Biochemist: The target is 2-amino-4-hydroxy-6-hydroxymethyldihydropteridine pyrophosphokinase from Bacteroidia.

Target sequence: MARALVLLGGNEAKTRRLIELAVEKIDLEIGNIVRRSSLYESAPWGFESDSNFLNCVIEVYIENIEPQSLLNKVLGIEKELGRKRQAAGGYLSRPIDIDILFIDNMVIETEKLRLPHPRLHLRRFTLLPLNEYWSDWYHPVLGKTLSELLNECEDRGFVQRLA

Starting nanobody, numbered sequentially along the chain: QVQLQESGGGLVQAGGSLRLSCAASGTISSFYAIGWYRQAPGKERELVAGIFGDGSIKYADSVKSRFTISRDNAKNTVYLQMNSLKPEDTAVYYCAAQLRRRAWGPYWGQGTQVTVSS

The two are predicted to dock like this:
């Protein structure tokens, strides 16, 4: 039994609904959802255009973990939920993003999969929901807890926990 | 995951022109956005111009009407035509790419120096 931390999010009016659909699909197709953070709202930056993002972290228990298979399943769920958006949308929105942050203390550095996620420690929109329940979780590469990484994070972007 | 190579920088007199190029690995028409940032000494890196996946374009107010961004999808290359250059345009210009809308941060090129002398 392996523990995966997964980030779910998007920046559309239907993001809350899409997160619920993704949680249902993960629970059916991947593993048991044991814990889920609150939703966190964050401001766009860079090339991002106009809508705030919503993100949450879930903890999933998975039997017989195979990391590449997990990545493939996650990408499949993103595509399924995105296909309902094809008739309505252009390039400007991805309806939902699902990112694998950790699988236990695994360190993986392949062309297709990097674990822990190589950028999770750089952004408050990820570190704040991670610190809701997993503040003592140890980052096996950086040698620090998630609370230590949050305290060191230089990202000062707006992030707010929602009810 | 994406490599970006800038070229075309250099020294130019005020009022002159330069054309920057950025060759990208991968299919740039599938990116959420690709474009240019710049950083002058002692200042923060700022957006100059970007092309989004749907073809829409965004410019910083300070360069609007003087700079033109374009892309060649077959060559996976984005261009910045800079006209009527001013000393204030002196900076390192970085190609930047954002593969998905929820960016973990842009991927950056190495940068190319543009120096505008008076």
């Amino acid at each position: 039994m392996a523990r995966a931390l997964v980030l779910l999010g998007g920046n559309e009016a239907k993001t809350r609904r899409l997160i619920e659909l993704a949680v249902e699909k993960i629970d059916l197709e991947i593993g048991n959802i044991v814990r889920r953070s609150s939703l966190y709202e964050s401001a766009p930056w860079g090339f991002e255009s106009d809508s705030n993002f919503l993100n949450c972290v879930i903890e999933v228990y998975i039997e017989n973990i195979e990391p590449q298979s997990l990545l493939n399943k996650v990408l499949g769920i993103e595509k399924e939920l995105g296909r309902k958006r094809q008739a309505a949308g252009g390039y400007l929105s991805r309806p939902i993003d699902i990112d694998i942050l950790f699988i236990d203390n695994m360190v993986i550095e392949t062309e297709k999969l990097r674990l822990p996620h190589p950028r999770l420690h750089l952004r408050r929109f990820t570190l704040l929901p991670l610190n809701e329940y997993w503040s003592d979780w140890y980052h096996p590469v950086l040698g620090k807890t998630l609370s230590e990484l949050l305290n060191e994070c230089e990202d000062r972007g707006f992030v707010q926990r929602l009810a | 995951q994406v490599q970006l190579q800038e070229s075309g920088g250099g020294l130019v007199q005020a009022g002159g022109s330069l054309r920057l190029s950025c060759a990208a690995s991968g299919t740039i028409s599938s990116f959420y956005a690709i474009g240019w940032y710049r950083q002058a000494p002692g200042k923060e890196r700022e957006l100059v111009a970007g092309i989004f996946g749907d073809g829409s374009i965004k410019y910083a107010d300070s360069v609007k009407s003087r700079f033109t961004i374009s892309r060649d999808n077959a060559k996976n290359t984005v261009y910045l035509q800079m006209n009527s250059l001013k000393p204030e345009d002196t900076a390192v210009y970085y190609c930047a790419a954002q593969l998905r809308r929820r960016a973990w941060g842009p991927y950056w090129g190495q940068g190319t120096q543009v120096t505008v002398s008076s």

Structural biologist: All structures and binding effects here are inferred by computation rather than measured.

Biochemist: For the first round, is Gly35Leu/Gly50Trp bad news for binding?

Structural biologist: Yes, predicted binding suffers. These glycines, in CDR1 and CDR2, only graze the target's Phe47, and the variant has no reliable placement on the target. Bulky side chains may fill the space that ring needs, though either replacement could be responsible.

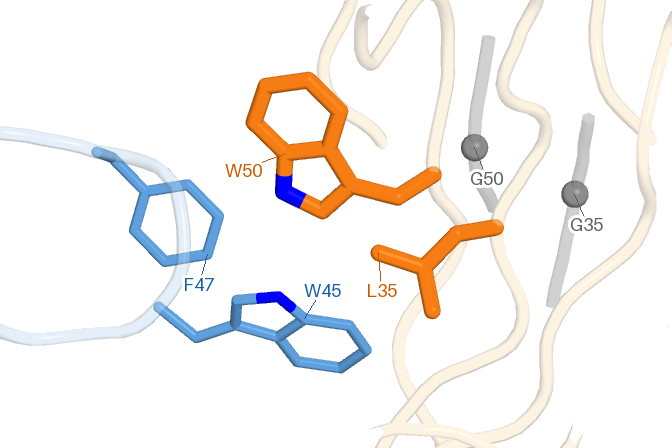
Gly35Leu/Gly50Trp near the target's Trp45 and Phe47, with old side chains gray, new ones orange and target residues blue. Here and below, any dashes link polar atoms that lie close in one sampled model; the text counts only contacts that most of the models share.

Biochemist: Does Arg102Asp make the nanobody a weaker binder?

Structural biologist: Yes, it is predicted to be weaker. Arg102, in CDR3, lies against the target's Leu7, Phe53 and Phe125, hydrogen-bonds to Asn55 and forms a salt bridge with Asp99. With aspartate, no dependable complex emerges. A short, negative side chain probably suits neither those hydrophobic walls nor the acidic residues nearby.

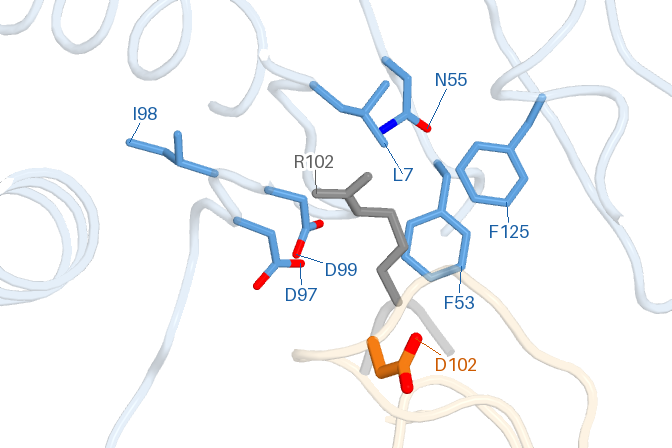
Arg102Asp with the target's Phe53, Asn55, Asp97 and Asp99.

Biochemist: What happens to binding with Trp104Ala/Gly105Phe?

Structural biologist: Predicted binding decreases. CDR3's Trp104 nestles among the target's Leu7, Leu120 and Phe125 and hydrogen-bonds to His117, while the Gly105 backbone bonds to the target's Arg119. The variant's position is uncertain. Emptying that pocket or crowding the adjacent backbone could each explain it.

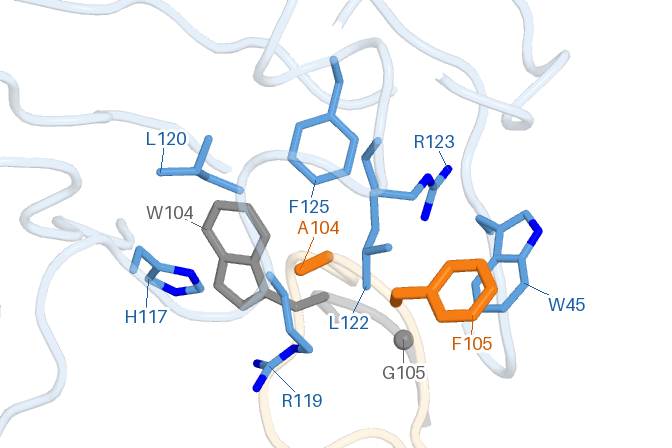
Trp104Ala/Gly105Phe with the target's His117, Arg119, Leu120 and Phe125.

Biochemist: Is Trp104Phe alone expected to enhance or reduce affinity?

Structural biologist: It is expected to reduce it, and again the binding mode is unresolved. Phenylalanine is aromatic but smaller, and cannot donate the hydrogen bond to the target's His117. In this arrangement of CDR3, aromatic character alone seems insufficient.

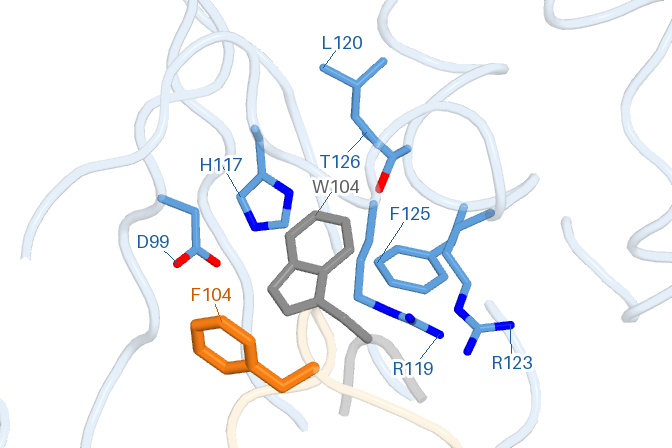
Trp104Phe with the target's His117, Leu120 and Phe125.

Biochemist: Can I order Arg102Tyr without worrying about losing binding?

Structural biologist: Yes, predicted binding holds about steady. Tyrosine keeps arginine's contacts with the target's Leu7, Phe53, Asp97 and Phe125 and adds Gly9, but gives up the hydrogen bonds and salt bridge. Ring packing may offset those losses. With no clear gain, the starting design remains the current lead.

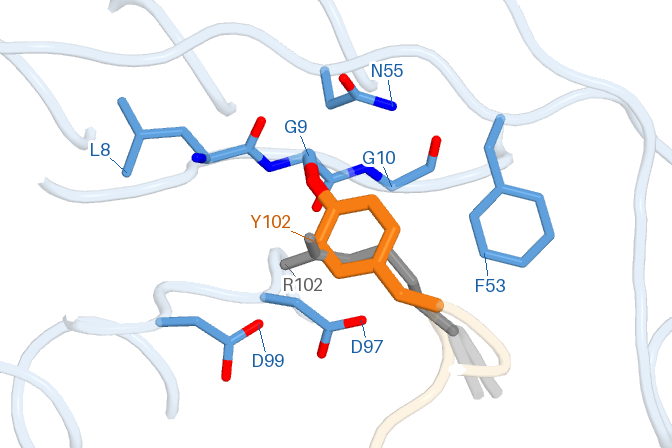
Arg102Tyr with the target's Gly9, Phe53, Asn55 and Asp97.

Biochemist: Does Arg100Phe/Arg102Leu/Tyr107Phe, all in CDR3, spell trouble?

Structural biologist: Yes, binding is predicted to suffer. Arg100 forms salt bridges with the target's Glu78, Asp97 and Asp99, Arg102 shares Asp99, and Tyr107 rests against the target's Arg119. The variant finds no convincing fit. Removing positive charge opposite an acidic patch is a plausible cause, but no single replacement can be blamed.

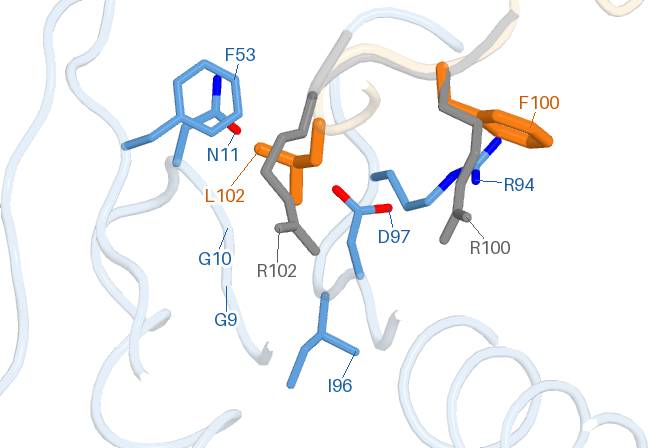
Arg100Phe and Arg102Leu, overlaid on the earlier design's pose, with the target's Phe53, Arg94 and Asp97.

Biochemist: Does Ile34Leu/Ala103Ile weaken the binder?

Structural biologist: No, it is predicted to be stronger, and becomes the current lead. Position 34 in CDR1 only brushes the target's Phe47 either way. In CDR3, Ile103 keeps alanine's backbone bond to the target's Arg123 and adds packing against His117 and Leu120.

The nanobody also shifts. Its Arg101 gains salt bridges to the target's Glu78 and Asp99, and its Arg102 bonds to Ser42, while its Arg100 loses Glu78 and its Gln98 leaves Phe47. The larger hydrophobic side chain at 103 may drive this, but the credit belongs to the pair.

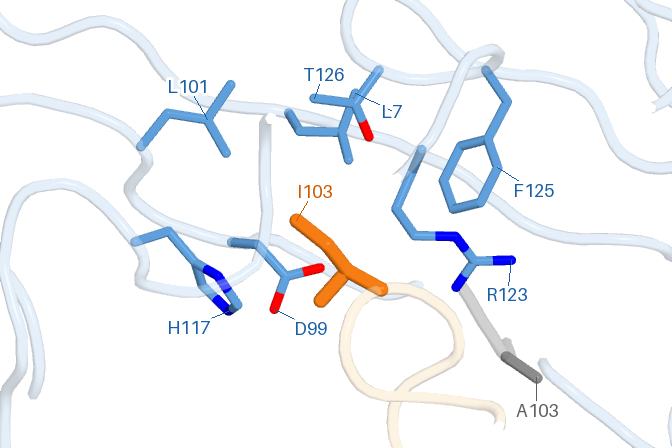
Ala103Ile, with the old binder overlaid on the new pose, near the target's His117, Arg123 and Phe125.

Biochemist: If I introduce Phe52Lys into that lead, what happens?

Structural biologist: Predicted binding stays roughly put, so it is not kept. Phe52, in CDR2, touches the target's Phe47 and Tyr91. Lysine touches Phe47 and Glu48 but forms no salt bridge, apparently an even trade. The binder's Ala96 also moves its contact from the target's Phe47 to Trp45.

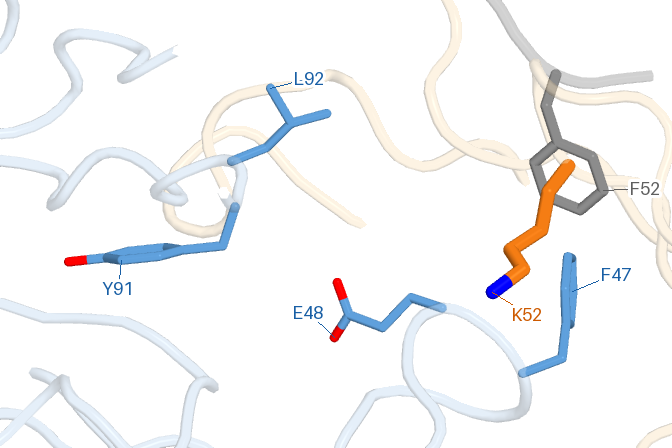
Phe52Lys with the target's Phe47, Glu48 and Tyr91.

Biochemist: Should Tyr32Phe/Pro106Leu enhance affinity or reduce it?

Structural biologist: It is expected to reduce it greatly. In the current lead, CDR1's Tyr32 lies against the target's Leu92 and Arg94 and bonds to the Leu92 backbone. CDR3's Pro106 sits against the target's Trp45, its backbone bonding to Arg119. The variant cannot be placed reliably, perhaps because it lacks tyrosine's hydroxyl, proline's rigidity, or both.

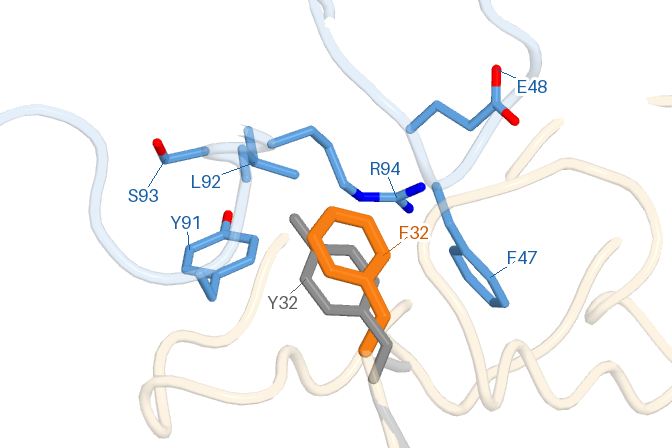
Tyr32Phe, overlaid on the earlier design's pose, with the target's Tyr91, Leu92 and Arg94.

Biochemist: Is Trp104Arg/Tyr107Trp safe to order?

Structural biologist: No, predicted binding drops sharply. Since the shift, the binder's Trp104 lies along the target's His117, Pro118 and Arg119, and its Tyr107 also touches Arg119. No trustworthy complex forms with the replacements. A new positive charge beside the target's arginine may be repelled, or the larger ring at 107 may not fit.

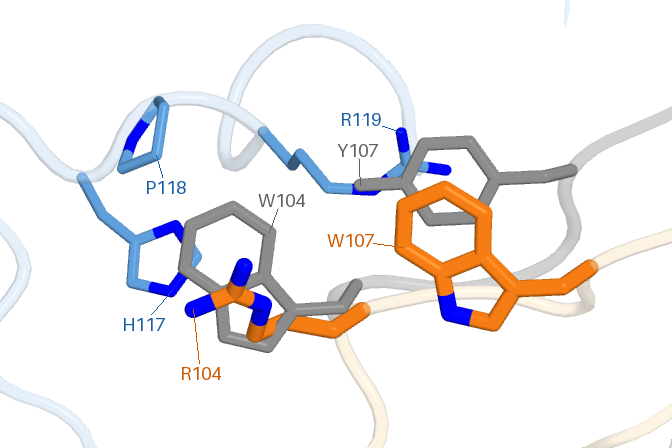
Trp104Arg/Tyr107Trp with the target's His117, Pro118 and Arg119.

Biochemist: Is Ser30Arg/Leu99Gly/Trp104Glu bad news?

Structural biologist: No, good news: predicted binding rises, and this becomes the current lead. Positions 30 in CDR1 and 99 in CDR3 make no lasting target contact before or after. Glu104 gives up tryptophan's contacts and merely skims the target's Arg119. Elsewhere, the binder's Ala96 and Gln98 engage the target's Trp45 and its Arg101 meets Asp97, although its Ile103 loses Leu120.

The replaced residues' own contacts don't explain the gain. Glycine may let CDR3 settle differently, and glutamate may suit the positive neighborhood. Either way, Trp104 is dispensable in this combination.

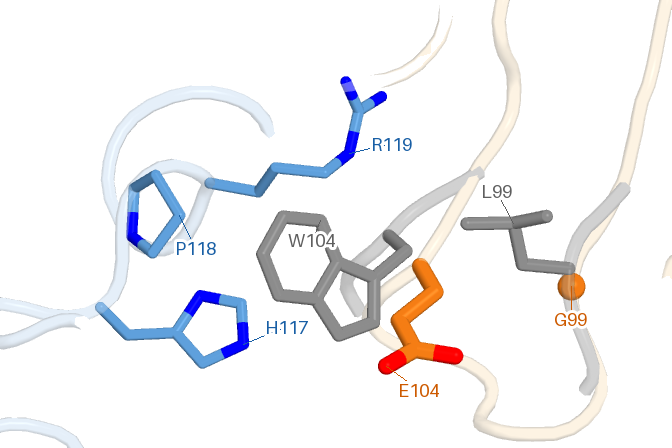
Trp104Glu and Leu99Gly with the target's His117, Pro118 and Arg119.

Biochemist: Does Arg30Ser/Arg102Leu make it a weaker binder?

Structural biologist: Yes, much weaker, by prediction. Position 30 stays out of contact. The binder's Arg102 now hydrogen-bonds to the target's Ser42, Asn55 and Ala43 backbone and forms a salt bridge with Glu48. Leucine keeps the Phe53 and Phe125 packing and has a backbone bond to Asp97, but loses that polar network. Together with the earlier tolerance of tyrosine, this suggests the site wants a large side chain with a polar tip, though the reversion at 30 may contribute.

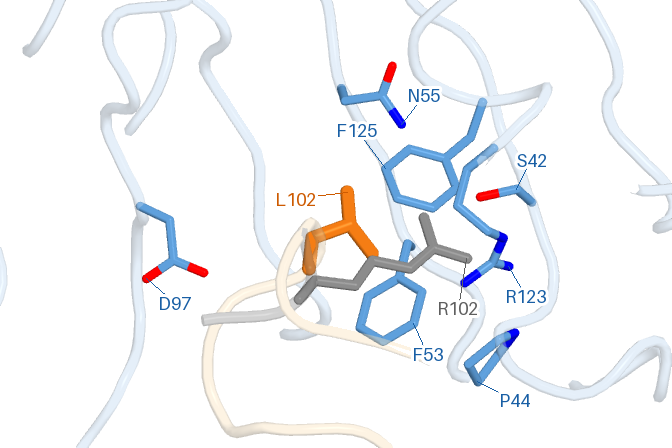
Arg102Leu with the target's Ser42, Phe53, Asn55 and Phe125.

Biochemist: What happens with Phe52Lys on the current lead?

Structural biologist: Predicted binding increases, so it is carried forward. Here the binder's Phe52 touches only the target's Phe47, whereas lysine runs along Glu48 and forms a salt bridge with Asp50. The binder's Ala33 also reaches Glu48, while its Arg102 lets go of it. The bridge to Asp50 is absent in the earlier lysine round, which probably explains the different outcomes.

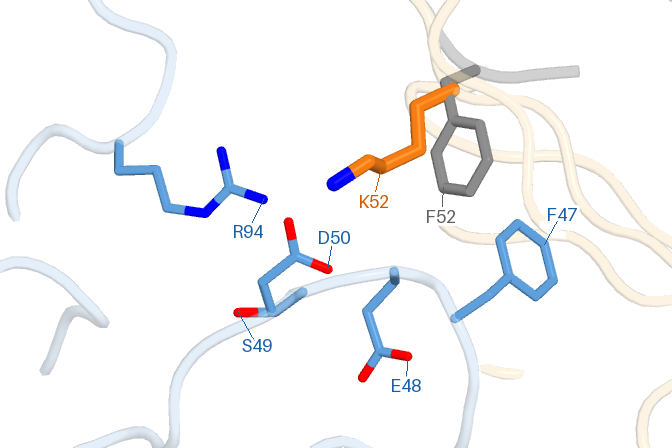
Phe52Lys with the target's Phe47, Glu48 and Asp50.

Biochemist: Is Gln98Asn expected to be affinity-enhancing or affinity-reducing?

Structural biologist: It is expected to be strongly reducing. CDR3's Gln98 lies against the target's Trp45 and Glu48 and hydrogen-bonds to Trp45. Asparagine, one carbon shorter, still touches Trp45 but bonds to Glu48 instead. The binder's Lys52 loses its packing with Glu48, and its Ile103 loses a backbone bond to the target's Arg119. Despite some new contacts elsewhere, glutamine's reach seems to matter.

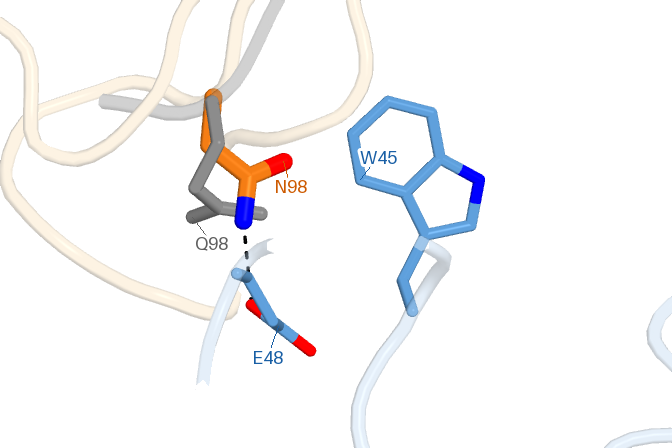
Gln98Asn with the target's Trp45 and Glu48.

Biochemist: Can I order Arg100Ser/Ile103Glu without risking binding?

Structural biologist: No, predicted binding falls steeply. The binder's Arg100 forms a salt bridge with the target's Asp97, and its Ile103 fits against His117, Arg119 and Phe125. The variant has no settled position. Serine cannot supply the charge, and glutamate may be costly to bury where isoleucine sits, but the effects cannot be separated.

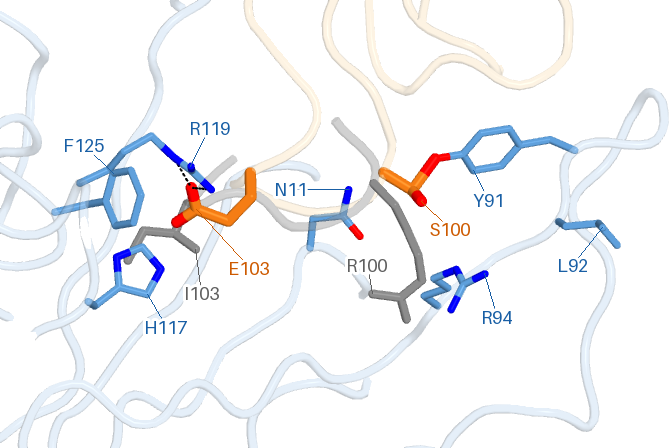
Arg100Ser/Ile103Glu with the target's Arg94, His117, Arg119 and Phe125.

Biochemist: Is Gln98Phe/Gly105Phe bad news for binding?

Structural biologist: Yes, predicted binding suffers badly. The binder's Phe98 touches the target's Trp45 and Gly46 but lacks glutamine's hydrogen bond. Its Phe105 leans on the target's Arg119, Leu122 and Arg123, losing glycine's backbone bond to Arg123. Despite new contacts nearby, framework Tyr37 parts from the target's Trp45 and Phe47. The added rings may pry the wider interface apart.

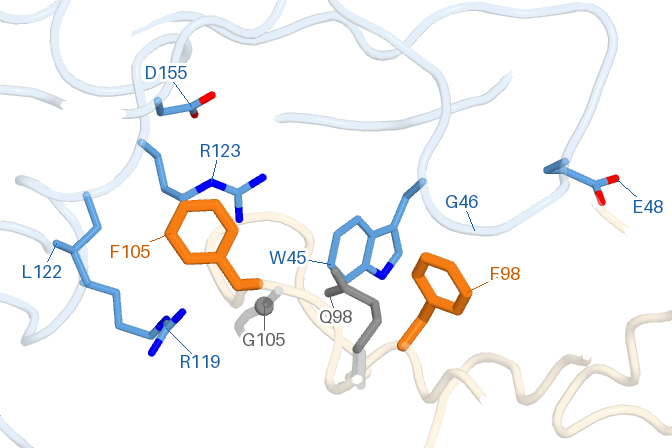
Gln98Phe/Gly105Phe with the target's Trp45, Gly46, Arg119 and Arg123.

Biochemist: Does Lys52Trp/Ala96Met/Gly105Asp weaken binding?

Structural biologist: Yes, it is predicted to be far weaker. The binder's Trp52 touches the target's Phe47 and Ser49 but forfeits the Asp50 salt bridge. In CDR3, Met96 loses alanine's contact with the target's Trp45, while Asp105 gains salt bridges to Arg119 and Arg123. The nanobody shifts, and its Tyr37 again leaves Trp45 and Phe47. The new charge pairs apparently cannot make up for the lost hold on that loop.

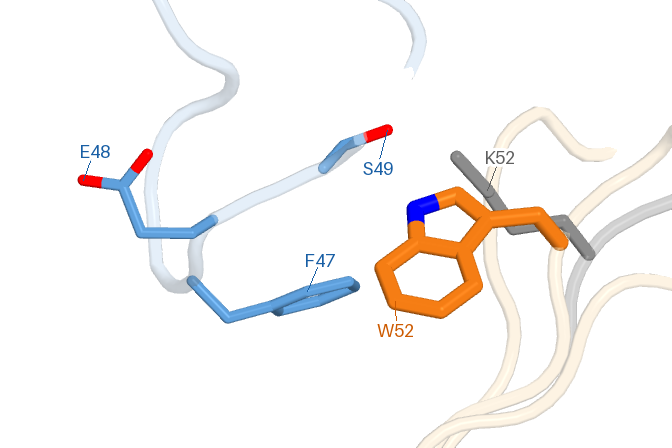
Lys52Trp, with the old binder overlaid on the new pose, near the target's Phe47, Glu48 and Ser49.

Biochemist: Which design comes out best overall?

Structural biologist: The one carrying Ser30Arg/Ile34Leu/Phe52Lys/Leu99Gly/Ala103Ile/Trp104Glu. Its predicted binding is far better than the starting design's, though confidence in the modelled interface is only moderate.

Final sequence: QVQLQESGGGLVQAGGSLRLSCAASGTISRFYALGWYRQAPGKERELVAGIKGDGSIKYADSVKSRFTISRDNAKNTVYLQMNSLKPEDTAVYYCAAQGRRRIEGPYWGQGTQVTVSS

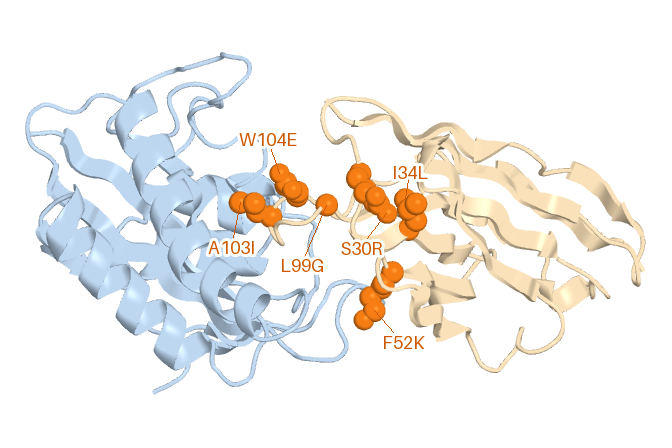
The whole final complex, with the target pale blue, the binder pale orange and side chains that differ from the start as orange spheres.

Biochemist: So what does this target want from a binder?

Structural biologist: The predictions favor a close hold on the target's loop from Trp45 to Asp50. The binder's Tyr37 and Leu47 provide hydrophobic framework contacts, Ala96 and Pro106 fit against Trp45, Gln98 has the length to hydrogen-bond to it, and Lys52 pairs with Asp50.

In CDR3, they favor arginines at 100 and 101 facing the target's Glu78, Asp97 and Asp99. Position 102 suits a large, polar-tipped side chain between the target's Phe53 and Phe125, and 103 a hydrophobic one beside His117. Glycine at 105 keeps a backbone bond to the target's Arg123. Position 104 depends on context, with tryptophan preferred in the starting design and glutamate accepted in the final one.

They disfavor aspartate at 102 and shortening Gln98. With less certainty, since these replacements come in combinations, they also disfavor bulk at 35, 50, 96 or 105, leucine at 102, and negative charge at 103. Above all, they argue against gaining local contacts at the expense of the hold on the target's Trp45 and Phe47.